# A minibinder on the edge of a VWA-like domain

The surface covered by this binder was an exposed strand and its neighbouring loops on a VWA-like domain-containing protein from Bacilli. It offered backbone hydrogen-bonding groups, several aromatic rings and a scattering of charges.

Target sequence: MTWQKQLLSMINHSKDKNIALAVDVSTDEYPIETIRNIITLFDEVKEEIPLILADYKLREVTDTKKAKNIMFHTHGRASYTDALEWGQENGIEKLFYITDVTGHFWEELKIDYDVVWLIPDKFKPQVPFGKTFNLVQ

Starting binder, 68 residues: MTLEEFLKDYELEILVDTDEYAILRVVDKKTGKPFIIYYRKDIPGGNMLDVLQDYKDINEIKQAEAQQ

Folding the sequences together gives this model.
Amino acid sequence: MTWQKQLLSMINHSKDKNIALAVDVSTDEYPIETIRNIITLFDEVKEEIPLILADYKLREVTDTKKAKNIMFHTHGRASYTDALEWGQENGIEKLFYITDVTGHFWEELKIDYDVVWLIPDKFKPQVPFGKTFNLVQ
Amino acid sequence: MTLEEFLKDYELEILVDTDEYAILRVVDKKTGKPFIIYYRKDIPGGNMLDVLQDYKDINEIKQAEAQQ
């Protein structure tokens, strides 16, 4: 089973929840076509899924239908706090986060929902919480 | 920046240190707020001092923005 089919299944099993998709835009090293394909998978499953774009801070909240352009910021450092707090404040029950998990967050961060880290290579770090899913065959 | 200079304003604990990546716990002495940093060692800038400098700069930017 391809990772795309596995991810689509995971999204479908979560469609009755308030889900969101976050993208780490601190680097343009991630394959943009992979990111666009993932956004399309989410948009096909459910209307009005929040799309959160963040590097070291929250840059934009839009939705997977409106995602025409994603602007990357090439300084290379990410913070997860703003996006994760947005999810908490906005009733998100499951958040998918595209990143290689090479960023930071406040230790006092309190979230009470599920996180799935969508990692665009074979890198498998310890994660702060939640579970990982590698976007490679 | 040297590690000695960083430690004037921050506390540092290395939680995980592998050949591929590390996890650091840093406390800003001015605010008492701890943060956790994950970094890879196999990319440019993937060393502790560069990472600490970058997140110190980010922390200062965010503090300045919060005072607006």

Every structure and binding outcome here came from computation rather than experiment.

The binder's third strand paired with the target from Gly103 to Glu107. Its second strand reached the target loop around Phe123, and its second helix lay against target Tyr56, Arg77 and His104. Each step made one or two swaps in the best binder so far, called the reference, and was judged against it.

## The paired strand and the helix beside it

Step 1 made I36V + Y55V, and predicted affinity decreased relative to the starting design. On the third strand, binder Val36 kept isoleucine's contacts with target Phe105 and Glu107. In the helix, Tyr55 had touched target Arg77, Gly103 and His104 and hydrogen-bonded to the Ala78 backbone, whereas Val55 reached only His104. Both side chains shrank, so either could have been responsible.

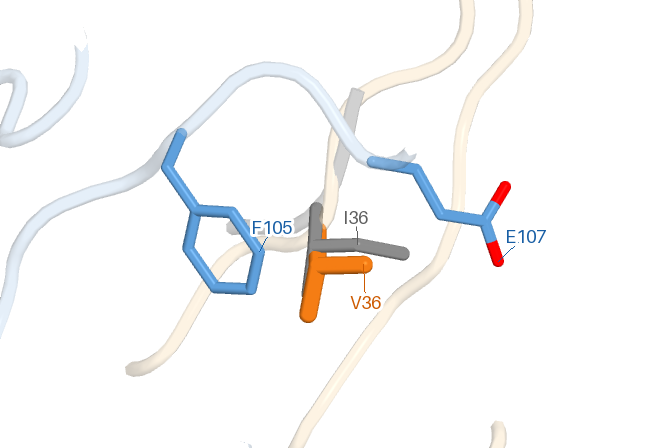
I36V beside target Phe105 and Glu107, with the old side chain in gray, the new one in orange and target residues in blue. Here and below, any dashes link polar atoms that lie close in one sampled model; the discussion ignores those that don't recur across predictions.

In step 2, Y55I seemed inconsequential for predicted binding, and the starting design remained the reference. Like valine, binder Ile55 touched only target His104. Tyrosine's wider contacts were apparently dispensable when a sizeable hydrophobic side chain took its place.

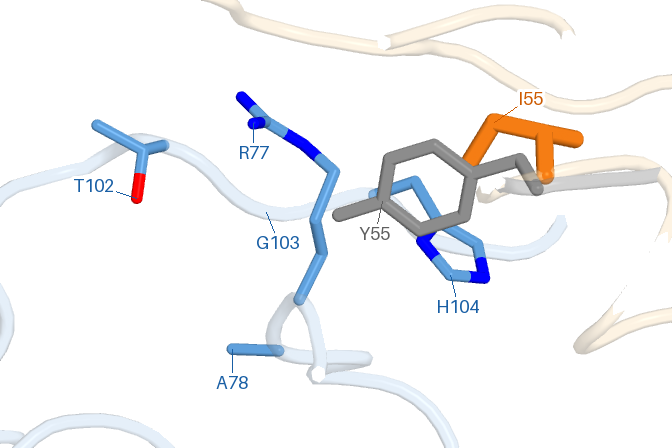
Y55I with target Arg77, Ala78, Thr102, Gly103 and His104.

After P34Y in step 3, computed affinity improved. Binder Pro34, early in the third strand, had rested against target Glu107 and shared a backbone hydrogen bond with it. Tyr34 kept both interactions, lay against target Glu108 and bonded to it through its own backbone. This wider hold on the acidic loop may have helped, and the variant became the reference.

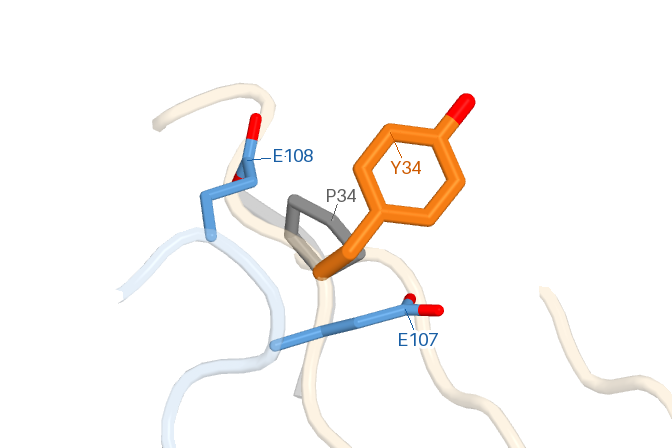
P34Y beside target Glu107 and Glu108.

Step 4, D54Q, was a strongly affinity-reducing change in the modelled complex and was dropped. In the binder's helix, Asp54 had formed a salt bridge with target Arg77. Neutral Gln54 still touched the arginine and bonded to the backbone of target Gly76, while binder Tyr21 let go of target Pro125 and Gln126. Losing negative charge near Arg77 was a plausible part of the cost.

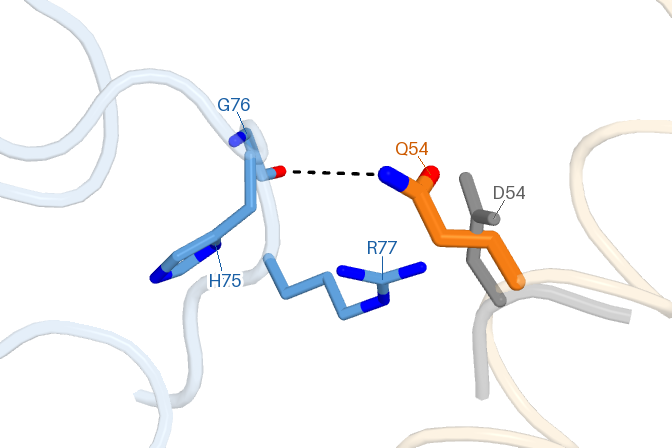
D54Q near target His75, Gly76 and Arg77.

The thing to know about step 5, Y34P + Y55F, was that it strengthened the predicted interaction, giving a new reference. The restored binder Pro34 touched target Glu107 and Glu108, and Phe55 leaned on target His104, as Tyr55 had in the preceding reference. Only Y55F now separated the design from the start, which isolated it as beneficial. Perhaps this site preferred a ring with no hydroxyl to strip of water.

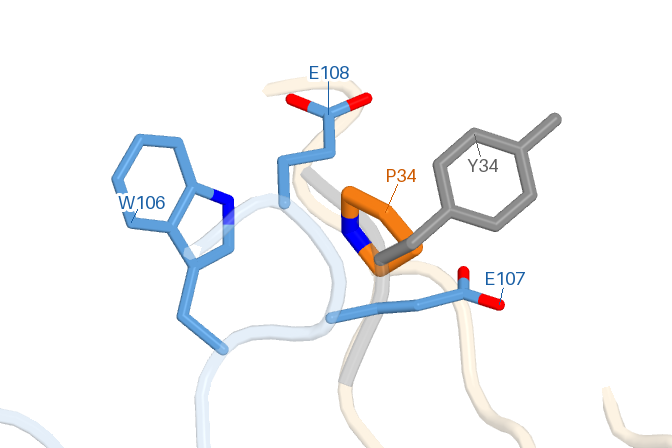
Y34P with target Trp106, Glu107 and Glu108.

## Around the rim of the interface

Following Y21S in step 6, predicted affinity was maintained, and the reference kept its tyrosine. On the binder's second strand, Tyr21 had covered target Phe123 and Pro125 and hydrogen-bonded to the Gln126 backbone. Ser21 touched only Phe123, but binder Ile23 picked up contact with Gln126, possibly compensating.

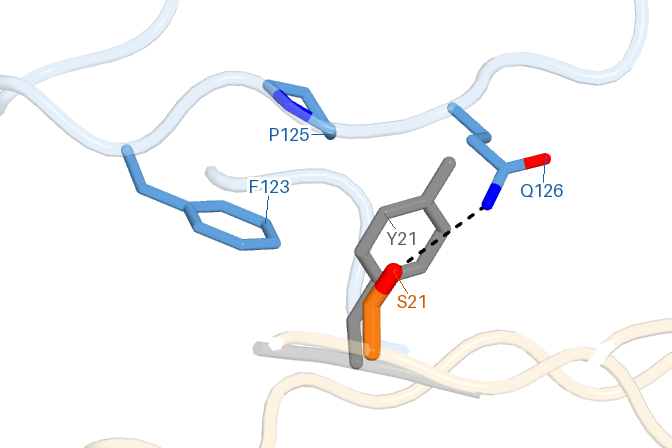
Y21S beside target Phe123, Pro125 and Gln126.

In step 7, D57N appeared to make little difference to computed binding and was not retained. Neither side chain at this helix position had a lasting contact with the target. Binder Asp54 lost its salt bridge with target Arg77 but bonded to that residue's backbone, suggesting that the aspartate had more than one useful arrangement.

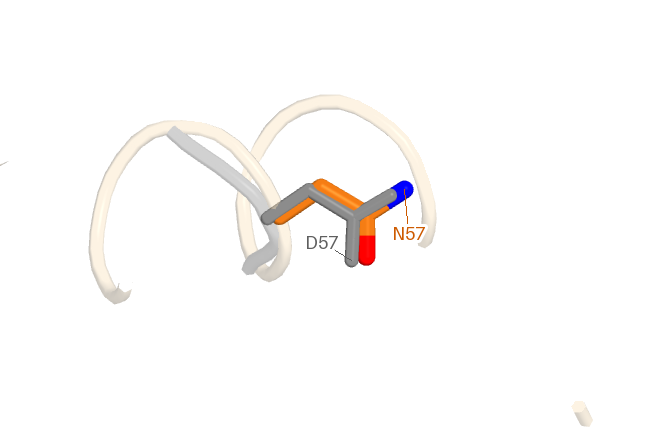
D57N, with no target residue near enough to be drawn.

Predicted affinity after P34L, step 8, was sharply reduced, so proline stayed. Binder Leu34 preserved the backbone bond and packing with target Glu107 and lost only the contact with Glu108. That small difference did not explain so large a drop.

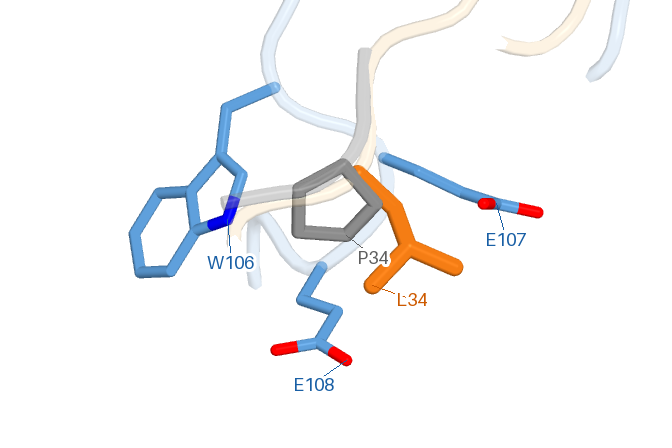
P34L beside target Trp106, Glu107 and Glu108.

## The helix face and the neighbouring strands

Step 9, D54H + F55A, was computed to be an affinity-reducing change. In the helix, binder His54 lay against target Gly76 and Arg77 without aspartate's salt bridge, and Ala55 no longer reached target His104. The backbone bond between binder Tyr38 and target Gly103 also disappeared. Lost charge and lost bulk could both have contributed, and the pair was set aside.

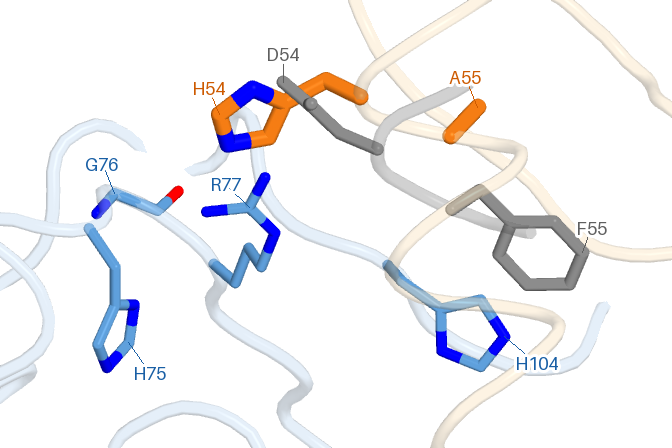
D54H + F55A with target His75, Gly76, Arg77 and His104.

The point about I36M + D50L, step 10, was that it weakened the modelled interaction. Binder Met36 kept the strand's contacts with target Phe105 and Glu107, and helix position 50 stayed clear of the target before and after. Binder Gly45 lost its backbone bond to target Arg77. Methionine's flexibility or the removed charge might have mattered, but the contacts did not settle it. Neither swap was kept.

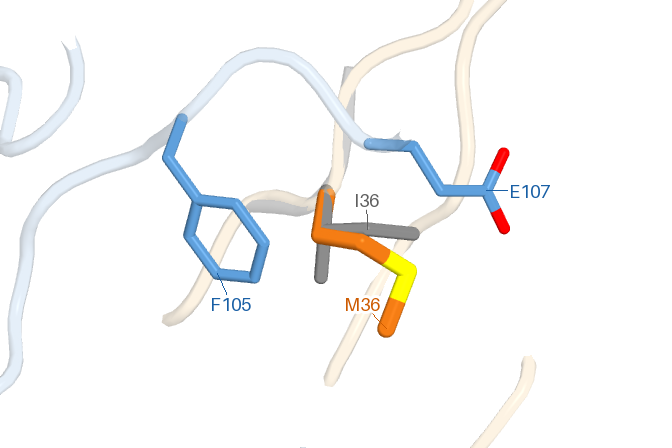
I36M beside target Phe105 and Glu107.

Following I37F + Y38W in step 11, predicted affinity decreased, and the reference stood. Binder Phe37 touched target His104, as isoleucine had. Next along the strand, Tyr38 had lain among target Val101, Thr102, Pro125, Gln126 and Pro128. Trp38 kept its hydrogen bonds but shifted its packing toward target Tyr80, Phe105 and Val127. One or both larger side chains may have fitted less comfortably, despite the new contacts.

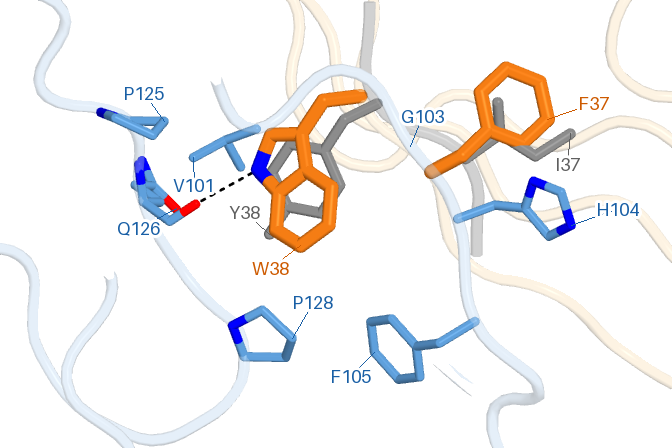
I37F + Y38W among target Val101, Gly103, His104, Phe105, Pro125, Gln126 and Pro128.

In step 12, Y21F + V51S seemed unfavorable to computed binding and was discarded. Binder Phe21 stayed on the target's Phe123 loop but lacked the hydroxyl that had bonded to Gln126. In the helix, Val51 had only grazed target Arg77, and Ser51 made no persistent contact. Since Y21S had given up the same bond harmlessly, suspicion leaned toward V51S, although it was never tested alone.

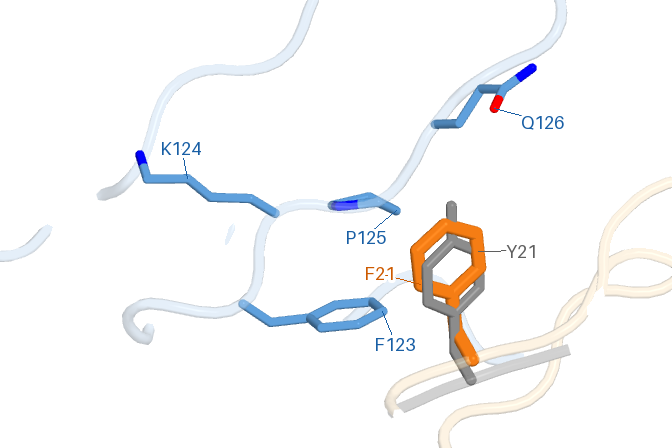
Y21F with target Phe123, Lys124, Pro125 and Gln126.

## Side chains along the third strand

After Y38I + I58V in step 13, predicted affinity was essentially unchanged, and the reference stayed. Binder Ile38 gave up tyrosine's hydrogen bonds to target Gly103 and Gln126 and settled against Phe105, Phe123, Pro125 and Val127. In the helix, the shorter Val58 lost target Tyr56 but kept Arg77 and His104. New hydrophobic packing may have balanced the losses.

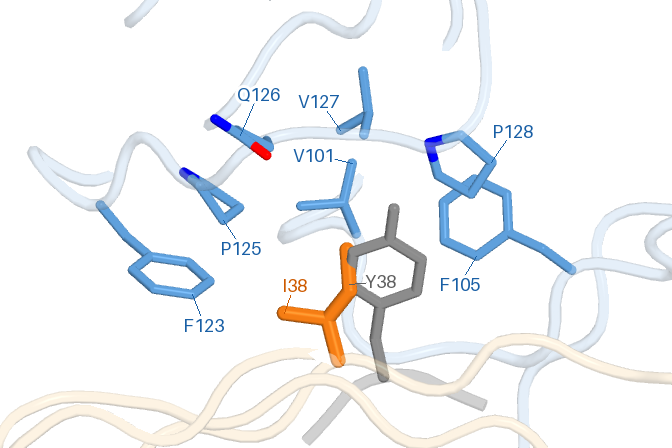
Y38I among target Val101, Phe105, Phe123 and Pro125 through Pro128.

Step 14, K33I + R40M, was a strongly affinity-reducing change in the prediction. Binder position 33 merely brushed target Trp106 with either residue. At the strand's other end, Arg40 had formed a salt bridge with target Asp121, which Met40 could not replace while resting on Phe123 and Pro125. The lost charge pair was the likelier cause, though it was not isolated, and both swaps were dropped.

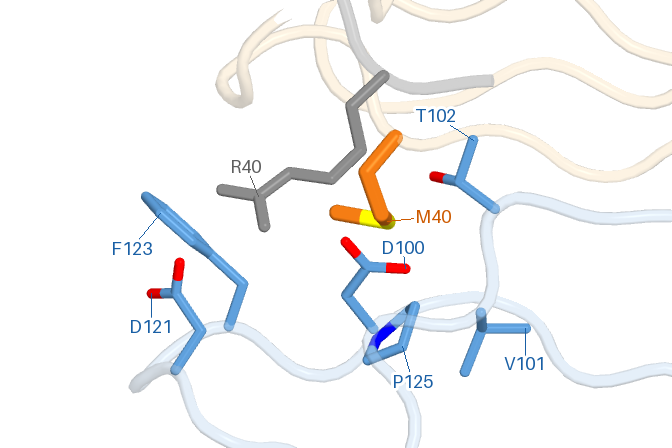
R40M with target Asp100, Val101, Thr102, Asp121, Phe123 and Pro125.

What mattered about Y38M + F55I, step 15, was that it greatly weakened the predicted interaction. Binder Met38 touched target Val101, Thr102, Phe123 and Pro125 without tyrosine's hydrogen bonds, and Ile55 fell away from target His104. Binder Phe35 and Ile36 also lost target Phe105. Isoleucine at position 55 had been tolerated in place of tyrosine, so the cost here may have come from loosening strand and helix together. The reference held.

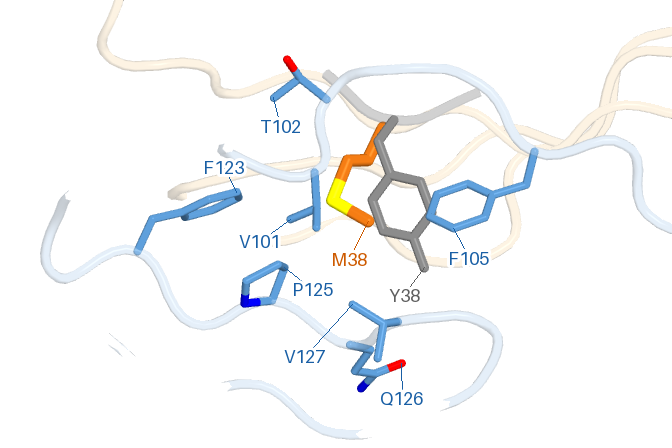
Y38M among target Val101, Thr102, Phe105, Phe123 and Pro125 through Val127.

Following I36R in step 16, computed affinity decreased, so isoleucine stayed. Binder Arg36 kept the backbone bond to target Phe105 and the packing there, and even added a salt bridge with Glu107. That bridge presumably did not repay the cost of placing a long, charged side chain where a compact, strand-favoring one had been.

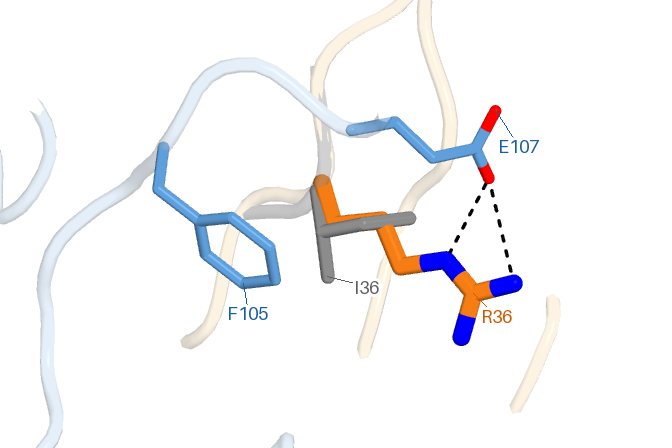
I36R beside target Phe105 and Glu107.

In step 17, I37R + F55L appeared highly unfavorable to modelled binding and was not carried forward. Both binder positions still touched target His104, and Arg37 added a bond to the Thr102 backbone. However, binder Phe35 lost target Phe105, and binder Tyr38 lost Thr102 and Pro128. Adding a charge and removing a ring may have spoiled the nonpolar cover over His104.

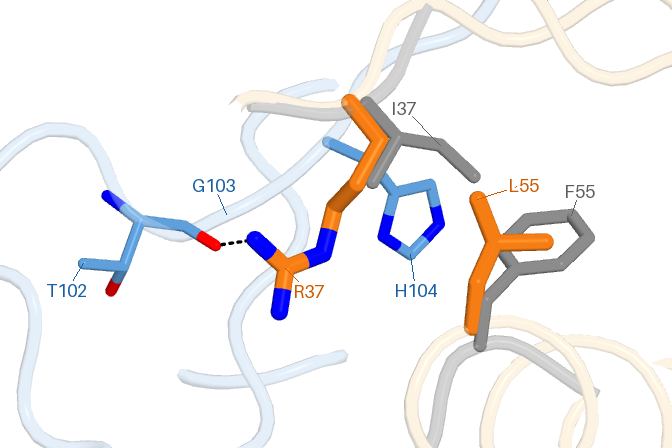
I37R + F55L with target Thr102, Gly103 and His104.

Predicted affinity after Y38V, step 18, was reduced, leaving the reference in place. Binder Val38 kept the backbone bond to target Gly103, but its side chain reached only Val101, giving up Thr102, Pro125, Gln126 and Pro128. Valine was probably too short to fill the space.

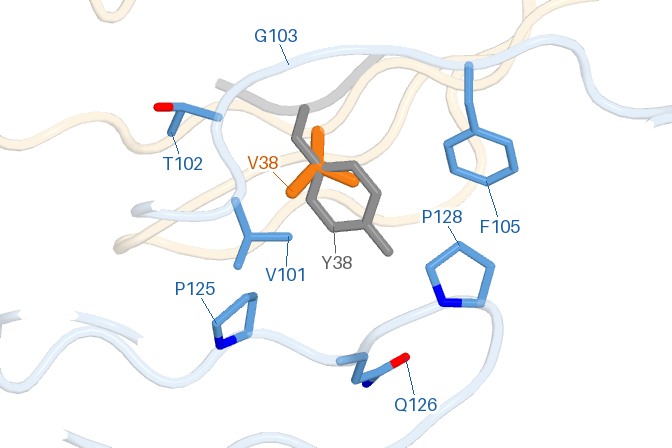
Y38V among target Val101, Thr102, Gly103, Phe105, Pro125, Gln126 and Pro128.

Step 19, Y21S + Y38L, was an affinity-enhancing change in the modelled complex and became the reference. Binder Leu38 left tyrosine's contacts around target Gln126, nestled against Val101 and Phe105, and preserved the Gly103 backbone bond. Ser21 again touched only target Phe123. Salt bridges appeared from binder Arg40 to target Asp100 and from binder Asp57 to target Arg77. Because Y21S alone had been neutral, leucine's fit was the likely source of the gain, though it might have depended on the smaller residue at position 21.

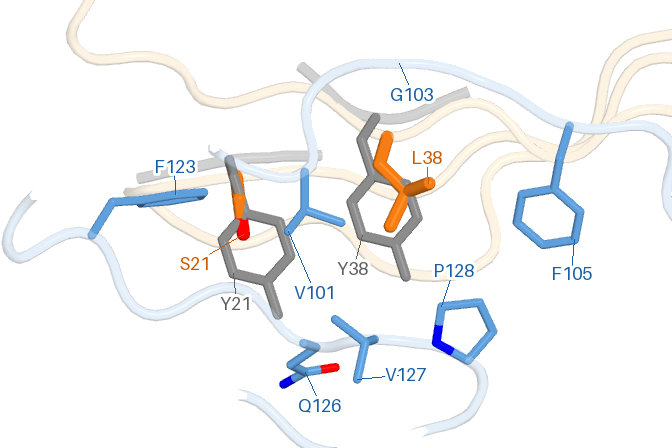
Y21S + Y38L with target Val101, Gly103, Phe105, Phe123 and Gln126 through Pro128.

## The interface as a whole

The best design carried Y21S + Y38L + Y55F and was predicted to bind far better than the start.

Final binder: MTLEEFLKDYELEILVDTDESAILRVVDKKTGKPFIILYRKDIPGGNMLDVLQDFKDINEIKQAEAQQ

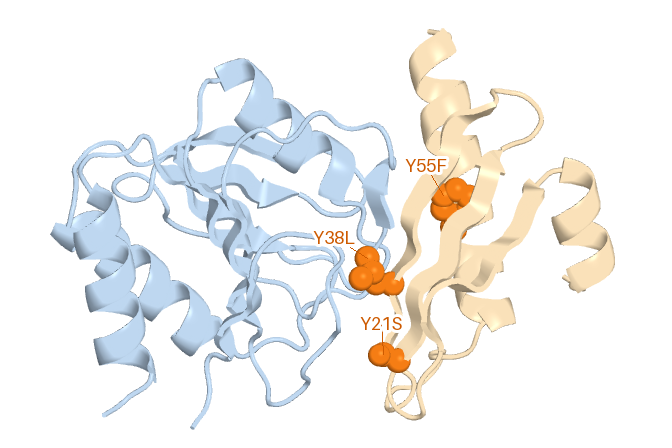
The whole final complex, with the target in pale blue, the binder in pale orange and side chains that differ from the start as orange spheres.

The predictions favored a binder strand whose backbone at positions 34, 36 and 38 paired with target Glu107, Phe105 and Gly103. Its preferred side chains were hydrophobic and of medium size: isoleucine at 36 and 37, and leucine at 38 alongside serine at 21. Position 34 accepted proline or tyrosine. From the helix, phenylalanine at 55 was the favored partner for target His104.

Around this core, the predictions favored complementary charges, especially binder Arg40 near target Asp100 and Asp121, and binder Asp54 near target Arg77. Binder Arg25, Lys62 and Glu65 also formed salt bridges, and Ile61 rested on target Tyr56, but these positions were never varied.

The predictions argued against leucine at binder position 34, arginine at 36, valine at 38 and glutamine at 54. Less certainly, because the swaps came in pairs, they also argued against removing the charge at 40, placing a small residue at 55, or crowding the middle of the paired strand with larger rings or an added charge.